Designing a minibinder for a heavy-metal-associated domain

The binder covered a surface of helices and loops on a heavy-metal-associated domain-containing protein from a Chloroflexota bacterium. One part presented cysteines and a histidine, and the other a run of glutamates leading into a glycine-tyrosine-proline loop.

Target sequence: MAATSTLTRTAPDISCEHCANAITGALTAIDGVAAVSVDVDEKRVDVEYDAAATTDEQIDAVLEEEGYPPLR

Starting binder, 89 residues: NPEEEEDEKDPSFEGKLRRFLRKIRRIIIRKLGQIREAFIDFLRKAREGSESERLEHLRQFIKDAIALTINMIKNIIREHIKFIEAVLQ

Folding the sequences together gives this model.
Amino acid sequence: MAATSTLTRTAPDISCEHCANAITGALTAIDGVAAVSVDVDEKRVDVEYDAAATTDEQIDAVLEEEGYPPLR
Amino acid sequence: NPEEEEDEKDPSFEGKLRRFLRKIRRIIIRKLGQIREAFIDFLRKAREGSESERLEHLRQFIKDAIALTINMIKNIIREHIKFIEAVLQ
């Protein structure tokens, strides 16, 4: 069983389904990310990932690059 | 990408300006791509249904396009602030 870490971030610039789709596509492409959930109404991103393969810093950097900088 | 990696190392004003302009271009291209996807989604959905259903899909597209445009403007402004801060260091 691989250990799975979770990350919850608020990204206030999330505003529509197409924002959520872009975030999901970008985060899912990261090696080690197992699941992504985006709540448009709450502007929240939940990520399950393998801490051996990626880091919360890398996930945050991808969110920022996609135009959805997270609050910490 | 060796050109991007070398540009990331350049601490001069010119290096900072090139990185800033590249980020602005990337934001614009990505957001226009998202708006194009939303328009294609509208066209696919508008092929079927009643007049009222097609009008609802148009309204949804307009709403999404406005939101994506606002997000693009916010991200462009954010990158301007980052550039100014980097130059002032």

Every structure and outcome here was computed, and none came from a laboratory measurement.

On the starting binder's helix 2, R30 met target E65 and E66, K31 hydrogen-bonded to target Y68, and A38 rested against target H18. On helix 3, L68 lay against target C16, N75 held target G67, and K74 and R78 formed salt bridges with target D13. Each candidate was made by editing the best binder so far, called the template, and was compared with it.

1. N71W was classified as affinity-reducing in the prediction. On binder helix 3, N71 had only grazed target D13, G67 and Y68. With tryptophan there, the binder could not be placed reliably, perhaps because the large ring lacked room beside these loops. The starting design remained the template.

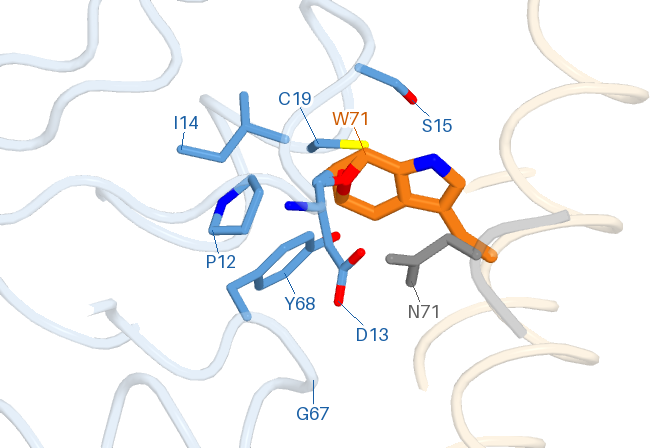
N71W beside target D13, G67 and Y68, with the old side chain gray, the new one orange and target residues blue. The close-ups each come from a single predicted structure, whose polar contacts are dashed; the description keeps to bonds found in a majority of the models.

2. L68M in the binder was predicted to be about on par with the template. This helix 3 position traded packing against target C16 for packing against target H18, and binder Q34 settled against target A22. The changes may have offset one another, and the edit was not kept.

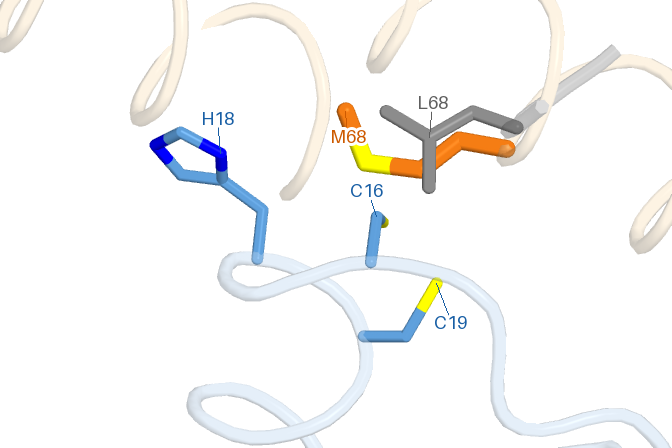
L68M with target C16, H18 and C19.

3. For Q34N, the computed verdict was stabilizing for binding. On helix 2, glutamine had brushed target H18, A22 and Y68, whereas asparagine brushed target A22 and E66. Elsewhere, binder K31 gained a hydrogen bond to the backbone of target E66, and binder D41 and A67 came against target H18 and C16, respectively. The shorter amide may have let both helices seat more closely. This candidate became the template.

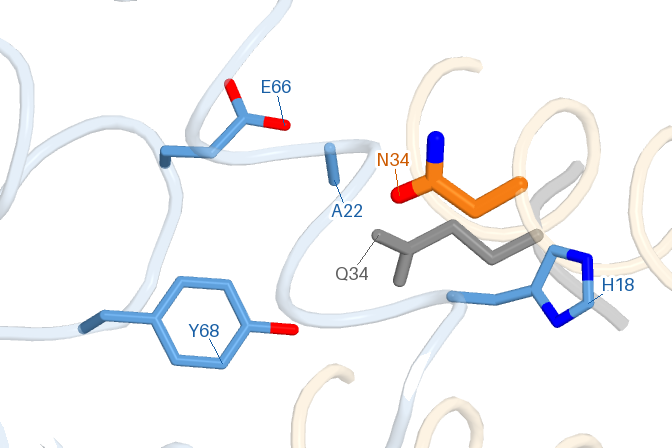
Q34N with target H18, A22, E66 and Y68.

4. With R30I introduced, the predicted affinity rose. The helix 2 arginine had lain against target E66 and formed a salt bridge with it. Isoleucine leaned on target E65 instead, and binder N34 gained a hydrogen bond to target E66. A compact nonpolar group can cover a glutamate's carbon stem, and removing arginine may have freed the neighboring carboxylate. R30I joined Q34N in the template.

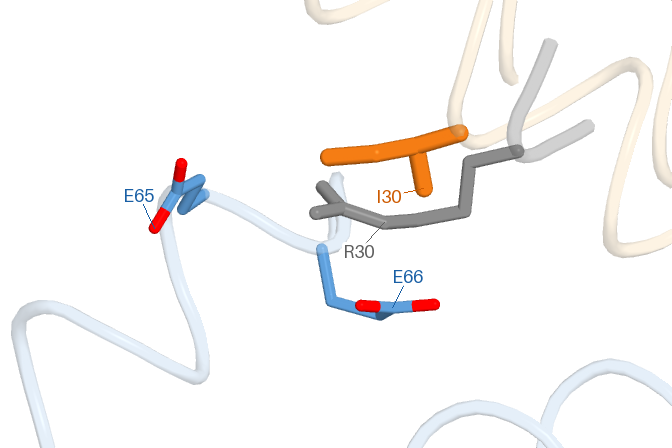
R30I with target E65 and E66.

5. The N34Q variant looked, as modelled, like a far worse binder than the template. The restored glutamine kept the hydrogen bond to target E66 and added packing against target A22, so the contacts alone did not explain the loss. Its extra length may have shifted helix 2. N34 stayed.

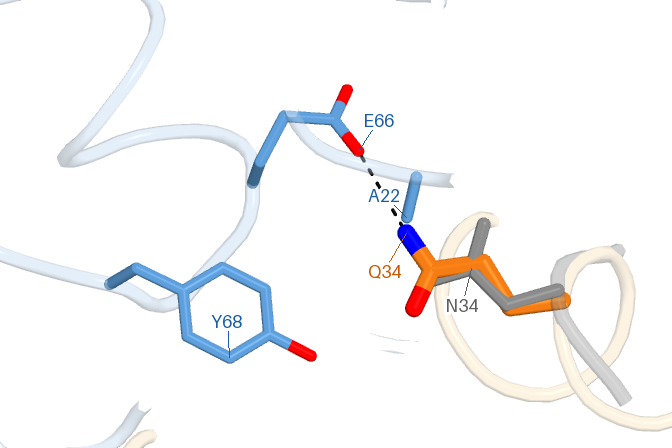
N34Q with target A22, E66 and Y68.

6. Incorporating A38N/N75Q was expected to reduce affinity sharply. Binder A38 had rested on target H18, while binder N75 had hydrogen-bonded to the backbone of target G67. Enlarging both left no dependable model of the complex. Neither edit could be blamed individually, and both were dropped.

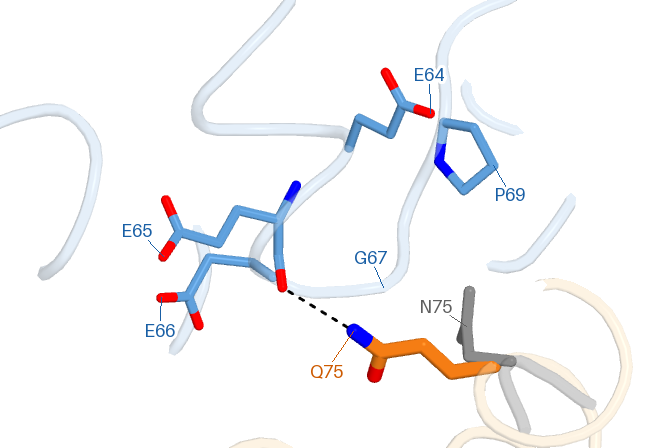
The N75Q edit with target E65, G67 and P69.

7. A38E was classified by prediction as strongly affinity-reducing. Alanine's methyl group had fitted against target H18, but glutamate gave no convincing bound arrangement. A long, charged side chain was probably hard to accommodate so near the ring. The template kept A38.

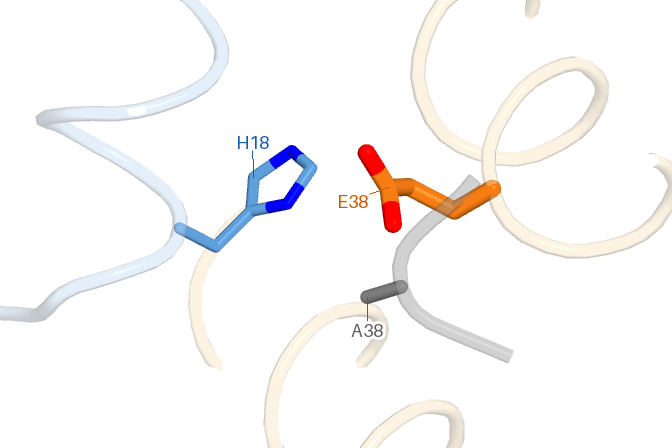
A38E beside target H18.

8. A67T in the binder was predicted to make it far poorer than the template. A67, on helix 3, had sat against target C16, and with threonine the docking became uncertain. Threonine branches close to the backbone and adds a hydroxyl, either of which could have disturbed a snug contact. The edit was discarded.

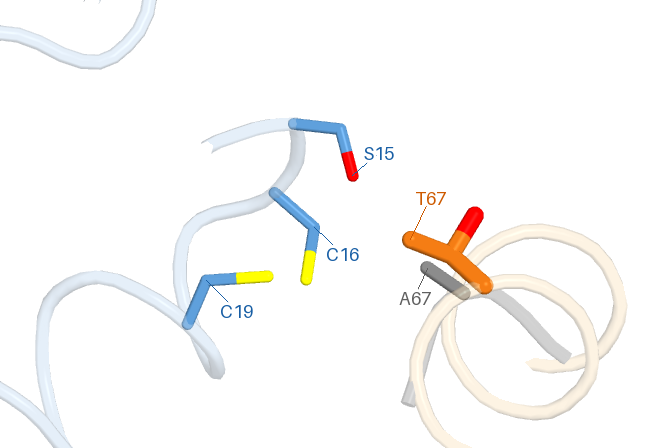
A67T with target S15, C16 and C19.

9. For N71E, the computed verdict was strongly destabilizing for binding. In this template, binder N71 hydrogen-bonded to the backbone of target G67 and lay against target Y68. Glutamate yielded no trustworthy placement, plausibly because it lacked the amide's hydrogen-bond donor and brought negative charge to an acidic surface. N71 was retained.

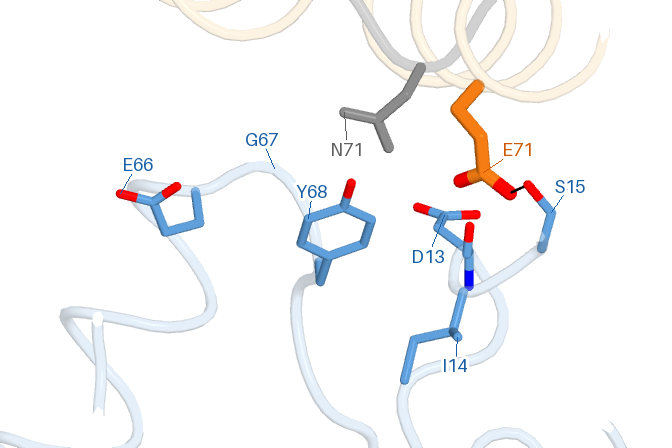
N71E with target D13, E66, G67 and Y68.

10. With K31Q/D41Q introduced, the predicted affinity fell steeply. From binder helix 2, K31 had hydrogen-bonded to target Y68 and the backbone of target E66, and D41 to target H18. The model no longer settled on a complex. Neutral amides may have lacked the necessary charge or geometry, but the effects of the two edits could not be separated. Neither was kept.

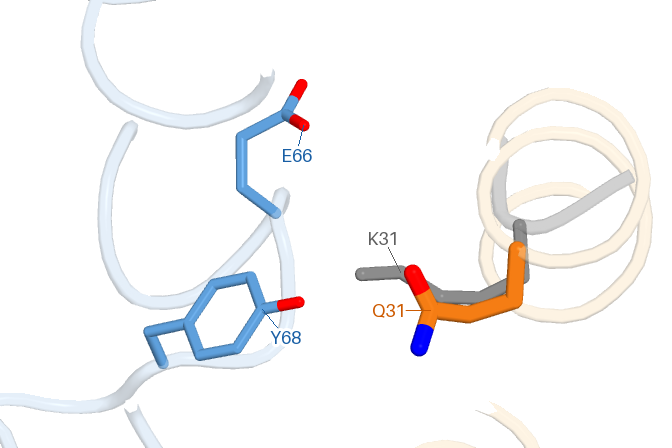
The K31Q edit with target E66 and Y68.

11. The A38V variant looked like a much worse binder in the model. Valine still touched target H18, but binder D41 lost its hold on that histidine, and binder D64 lost its packing against target C16. Together with A38E, this suggested that added bulk here pushed neighboring residues off the target. Alanine stayed.

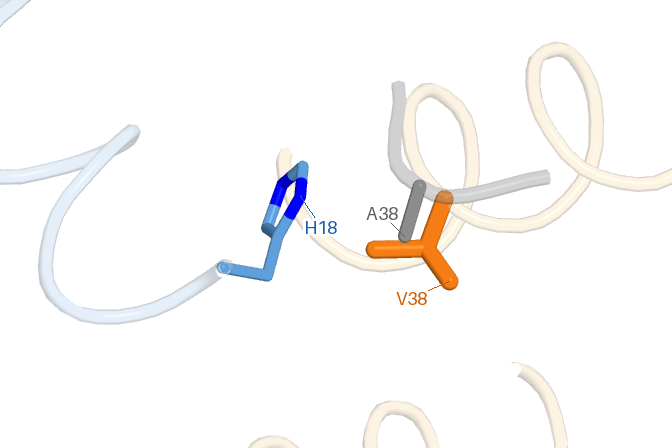
A38V beside target H18.

12. Incorporating Q60K/T69I was expected to boost affinity. Neither helix 3 position had been in steady contact with the target. Binder K60 now lay along target E17 and formed a salt bridge with it, while binder I69 still made no lasting contact. Binder D41 lost its packing against target H18. The new charge pair was a plausible cause, but isoleucine might have helped the binder's own fold, and neither edit was tried alone. Both entered the template.

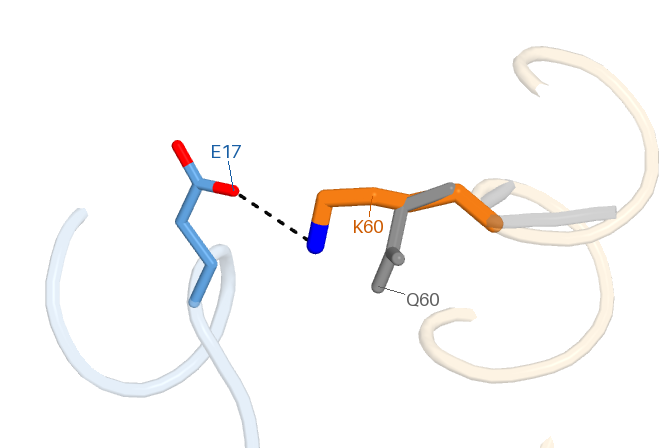
The Q60K edit beside target E17.

13. N75Q was classified as strongly affinity-reducing in the prediction. Glutamine still lay against target G67, but its hydrogen bond moved from that residue's backbone to the backbone of target E65, against which binder I30 no longer packed. An extra methylene apparently put the amide out of register with the loop. N75 was kept.

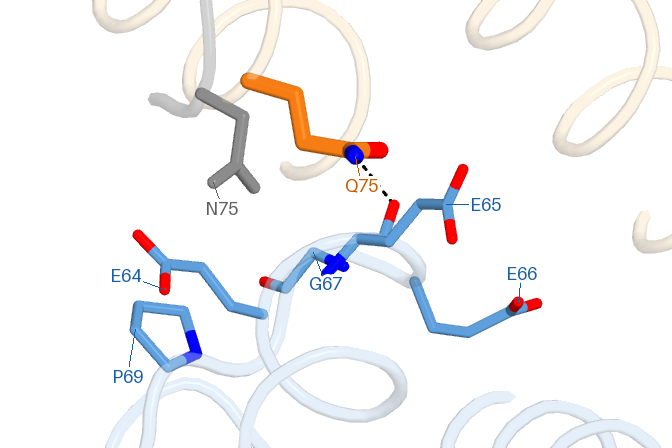
N75Q with target E64, E65, E66, G67 and P69.

14. K23R/K31Y was predicted to give a far poorer binder than the template. On binder helix 2, K23 had only skimmed target E65, whereas K31 had hydrogen-bonded to target E66 and Y68. No reliable complex emerged. Both candidates that replaced K31 had fared badly, hinting that its slender, charged side chain mattered, though each carried a second edit. The template was unchanged.

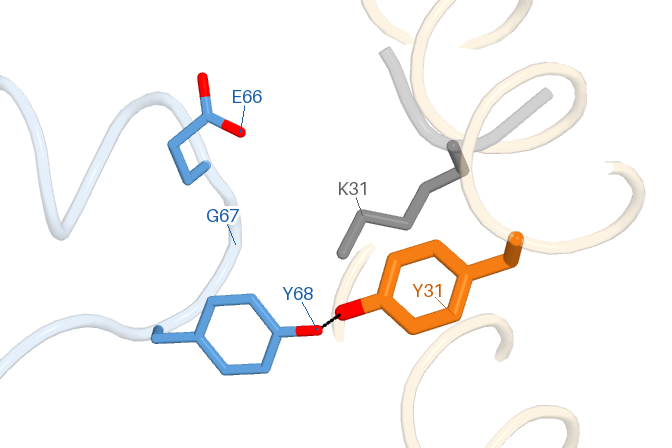
The K31Y edit with target E66, G67 and Y68.

15. For I30R/N34H, the computed verdict was strongly destabilizing for binding. Where isoleucine had covered target E65 and E66, arginine formed salt bridges with both and hydrogen-bonded to the backbone of E65. Binder H34 pressed against target A22 and lacked asparagine's hydrogen bond to target E66. The added charge pairs apparently could not make up for what was lost, and both edits were dropped.

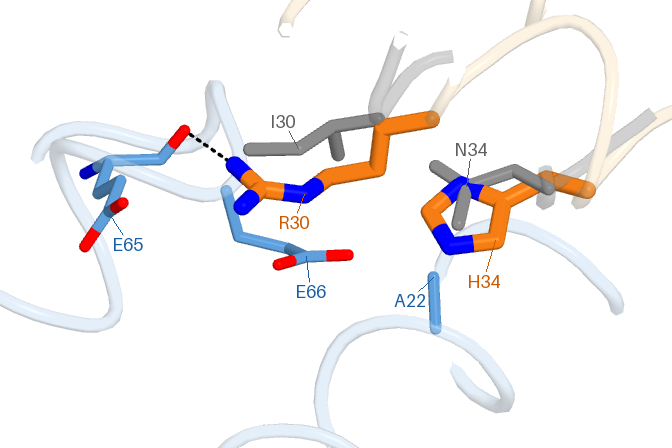
I30R/N34H with target A22, E65 and E66.

16. With I30R introduced alone, the predicted affinity fell. Arginine kept the packing against target E65 and E66 and added salt bridges to both, but binder R26 lost its own bridge to target E65. The arginines, a helical turn apart, may have competed. The loss was smaller than with I30R/N34H, suggesting that histidine had done further harm. I30 stayed.

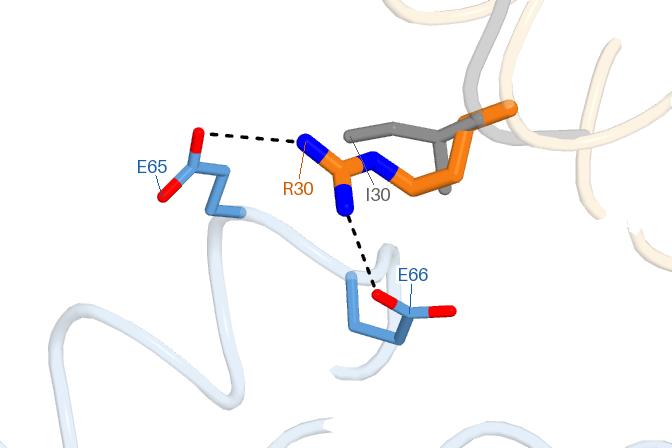
I30R with target E65 and E66.

17. The D64L/A67Y variant looked, as modelled, like a far worse binder than the template. On binder helix 3, D64 had hydrogen-bonded to the backbone and side chain of target H18, and both D64 and A67 had touched target C16. The variant's position on the target was uncertain. Lost hydrogen bonds, crowding by tyrosine or both could have been responsible. Neither edit was kept.

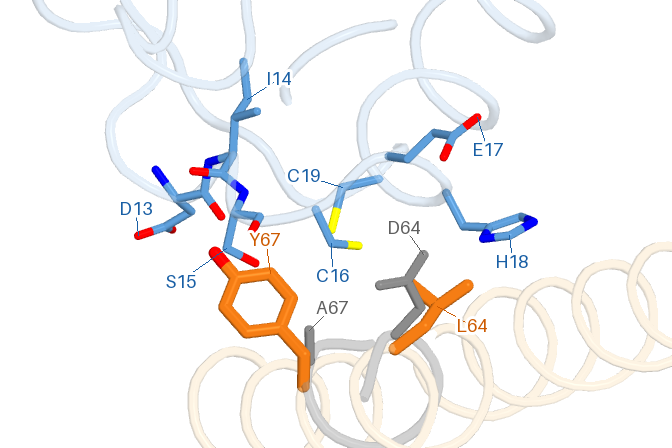
D64L/A67Y laid onto the template's pose, with target C16, H18 and C19.

18. Incorporating N34E was expected to reduce affinity greatly. Asparagine's hydrogen bond to target E66 gave way to a close approach of like charges, although glutamate reached target A22 and hydrogen-bonded to target Y68. Binder D64 lost its bond to the backbone of target H18, and binder L68 left target C19. Repulsion and extra length probably unsettled the interface, and N34 remained.

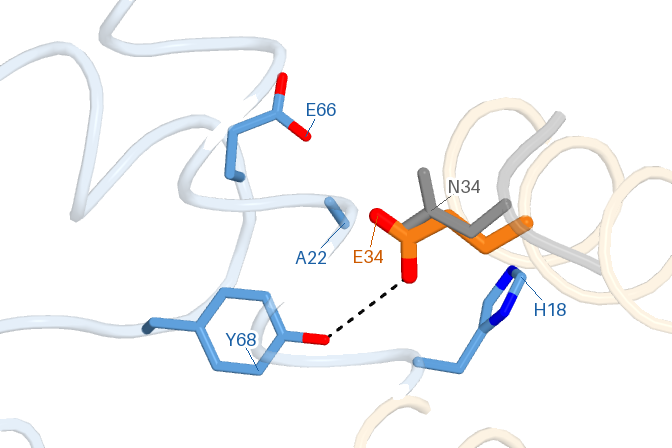
N34E with target H18, A22, E66 and Y68.

The best design was candidate 12, which carried R30I/Q34N/Q60K/T69I. It was predicted to bind far better than the starting design, and its interface was modelled with confidence.

Final binder: NPEEEEDEKDPSFEGKLRRFLRKIRRIIIIKLGNIREAFIDFLRKAREGSESERLEHLRKFIKDAIALIINMIKNIIREHIKFIEAVLQ

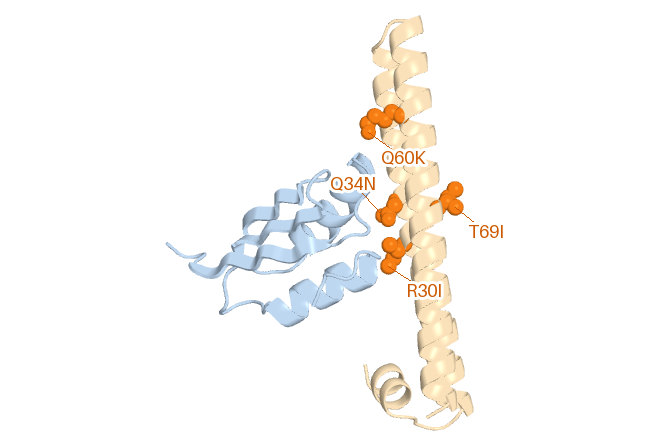
The final complex, with the target pale blue, the binder pale orange and side chains that differ from the start as orange spheres.

On binder helix 2, the predictions favored nonpolar I30 against target E65 and E66, the short amide of N34 bonded to target E66, and tiny A38 against target H18. On helix 3, they favored small A67 against target C16, and the short amides of N71 and N75 bonded to the backbone of target G67. Binder position 68 accepted leucine or methionine.

The favored design also kept charged hydrogen-bonding groups, with binder K31 at target E66 and Y68, and binder D41 and D64 at target H18, although these were tested only in paired edits. Salt bridges joined binder R26 to target E65, binder K60 to target E17, binder K74 and R78 to target D13, and binder K82 to target E64.

The predictions disfavored enlarging binder A38 or A67, putting longer or bulkier residues at binder positions 34, 71 and 75, and placing glutamate near the target's acidic patch. Even on this acidic surface, a side chain that suited its neighbors was favored at binder position 30 over an arginine that added salt bridges.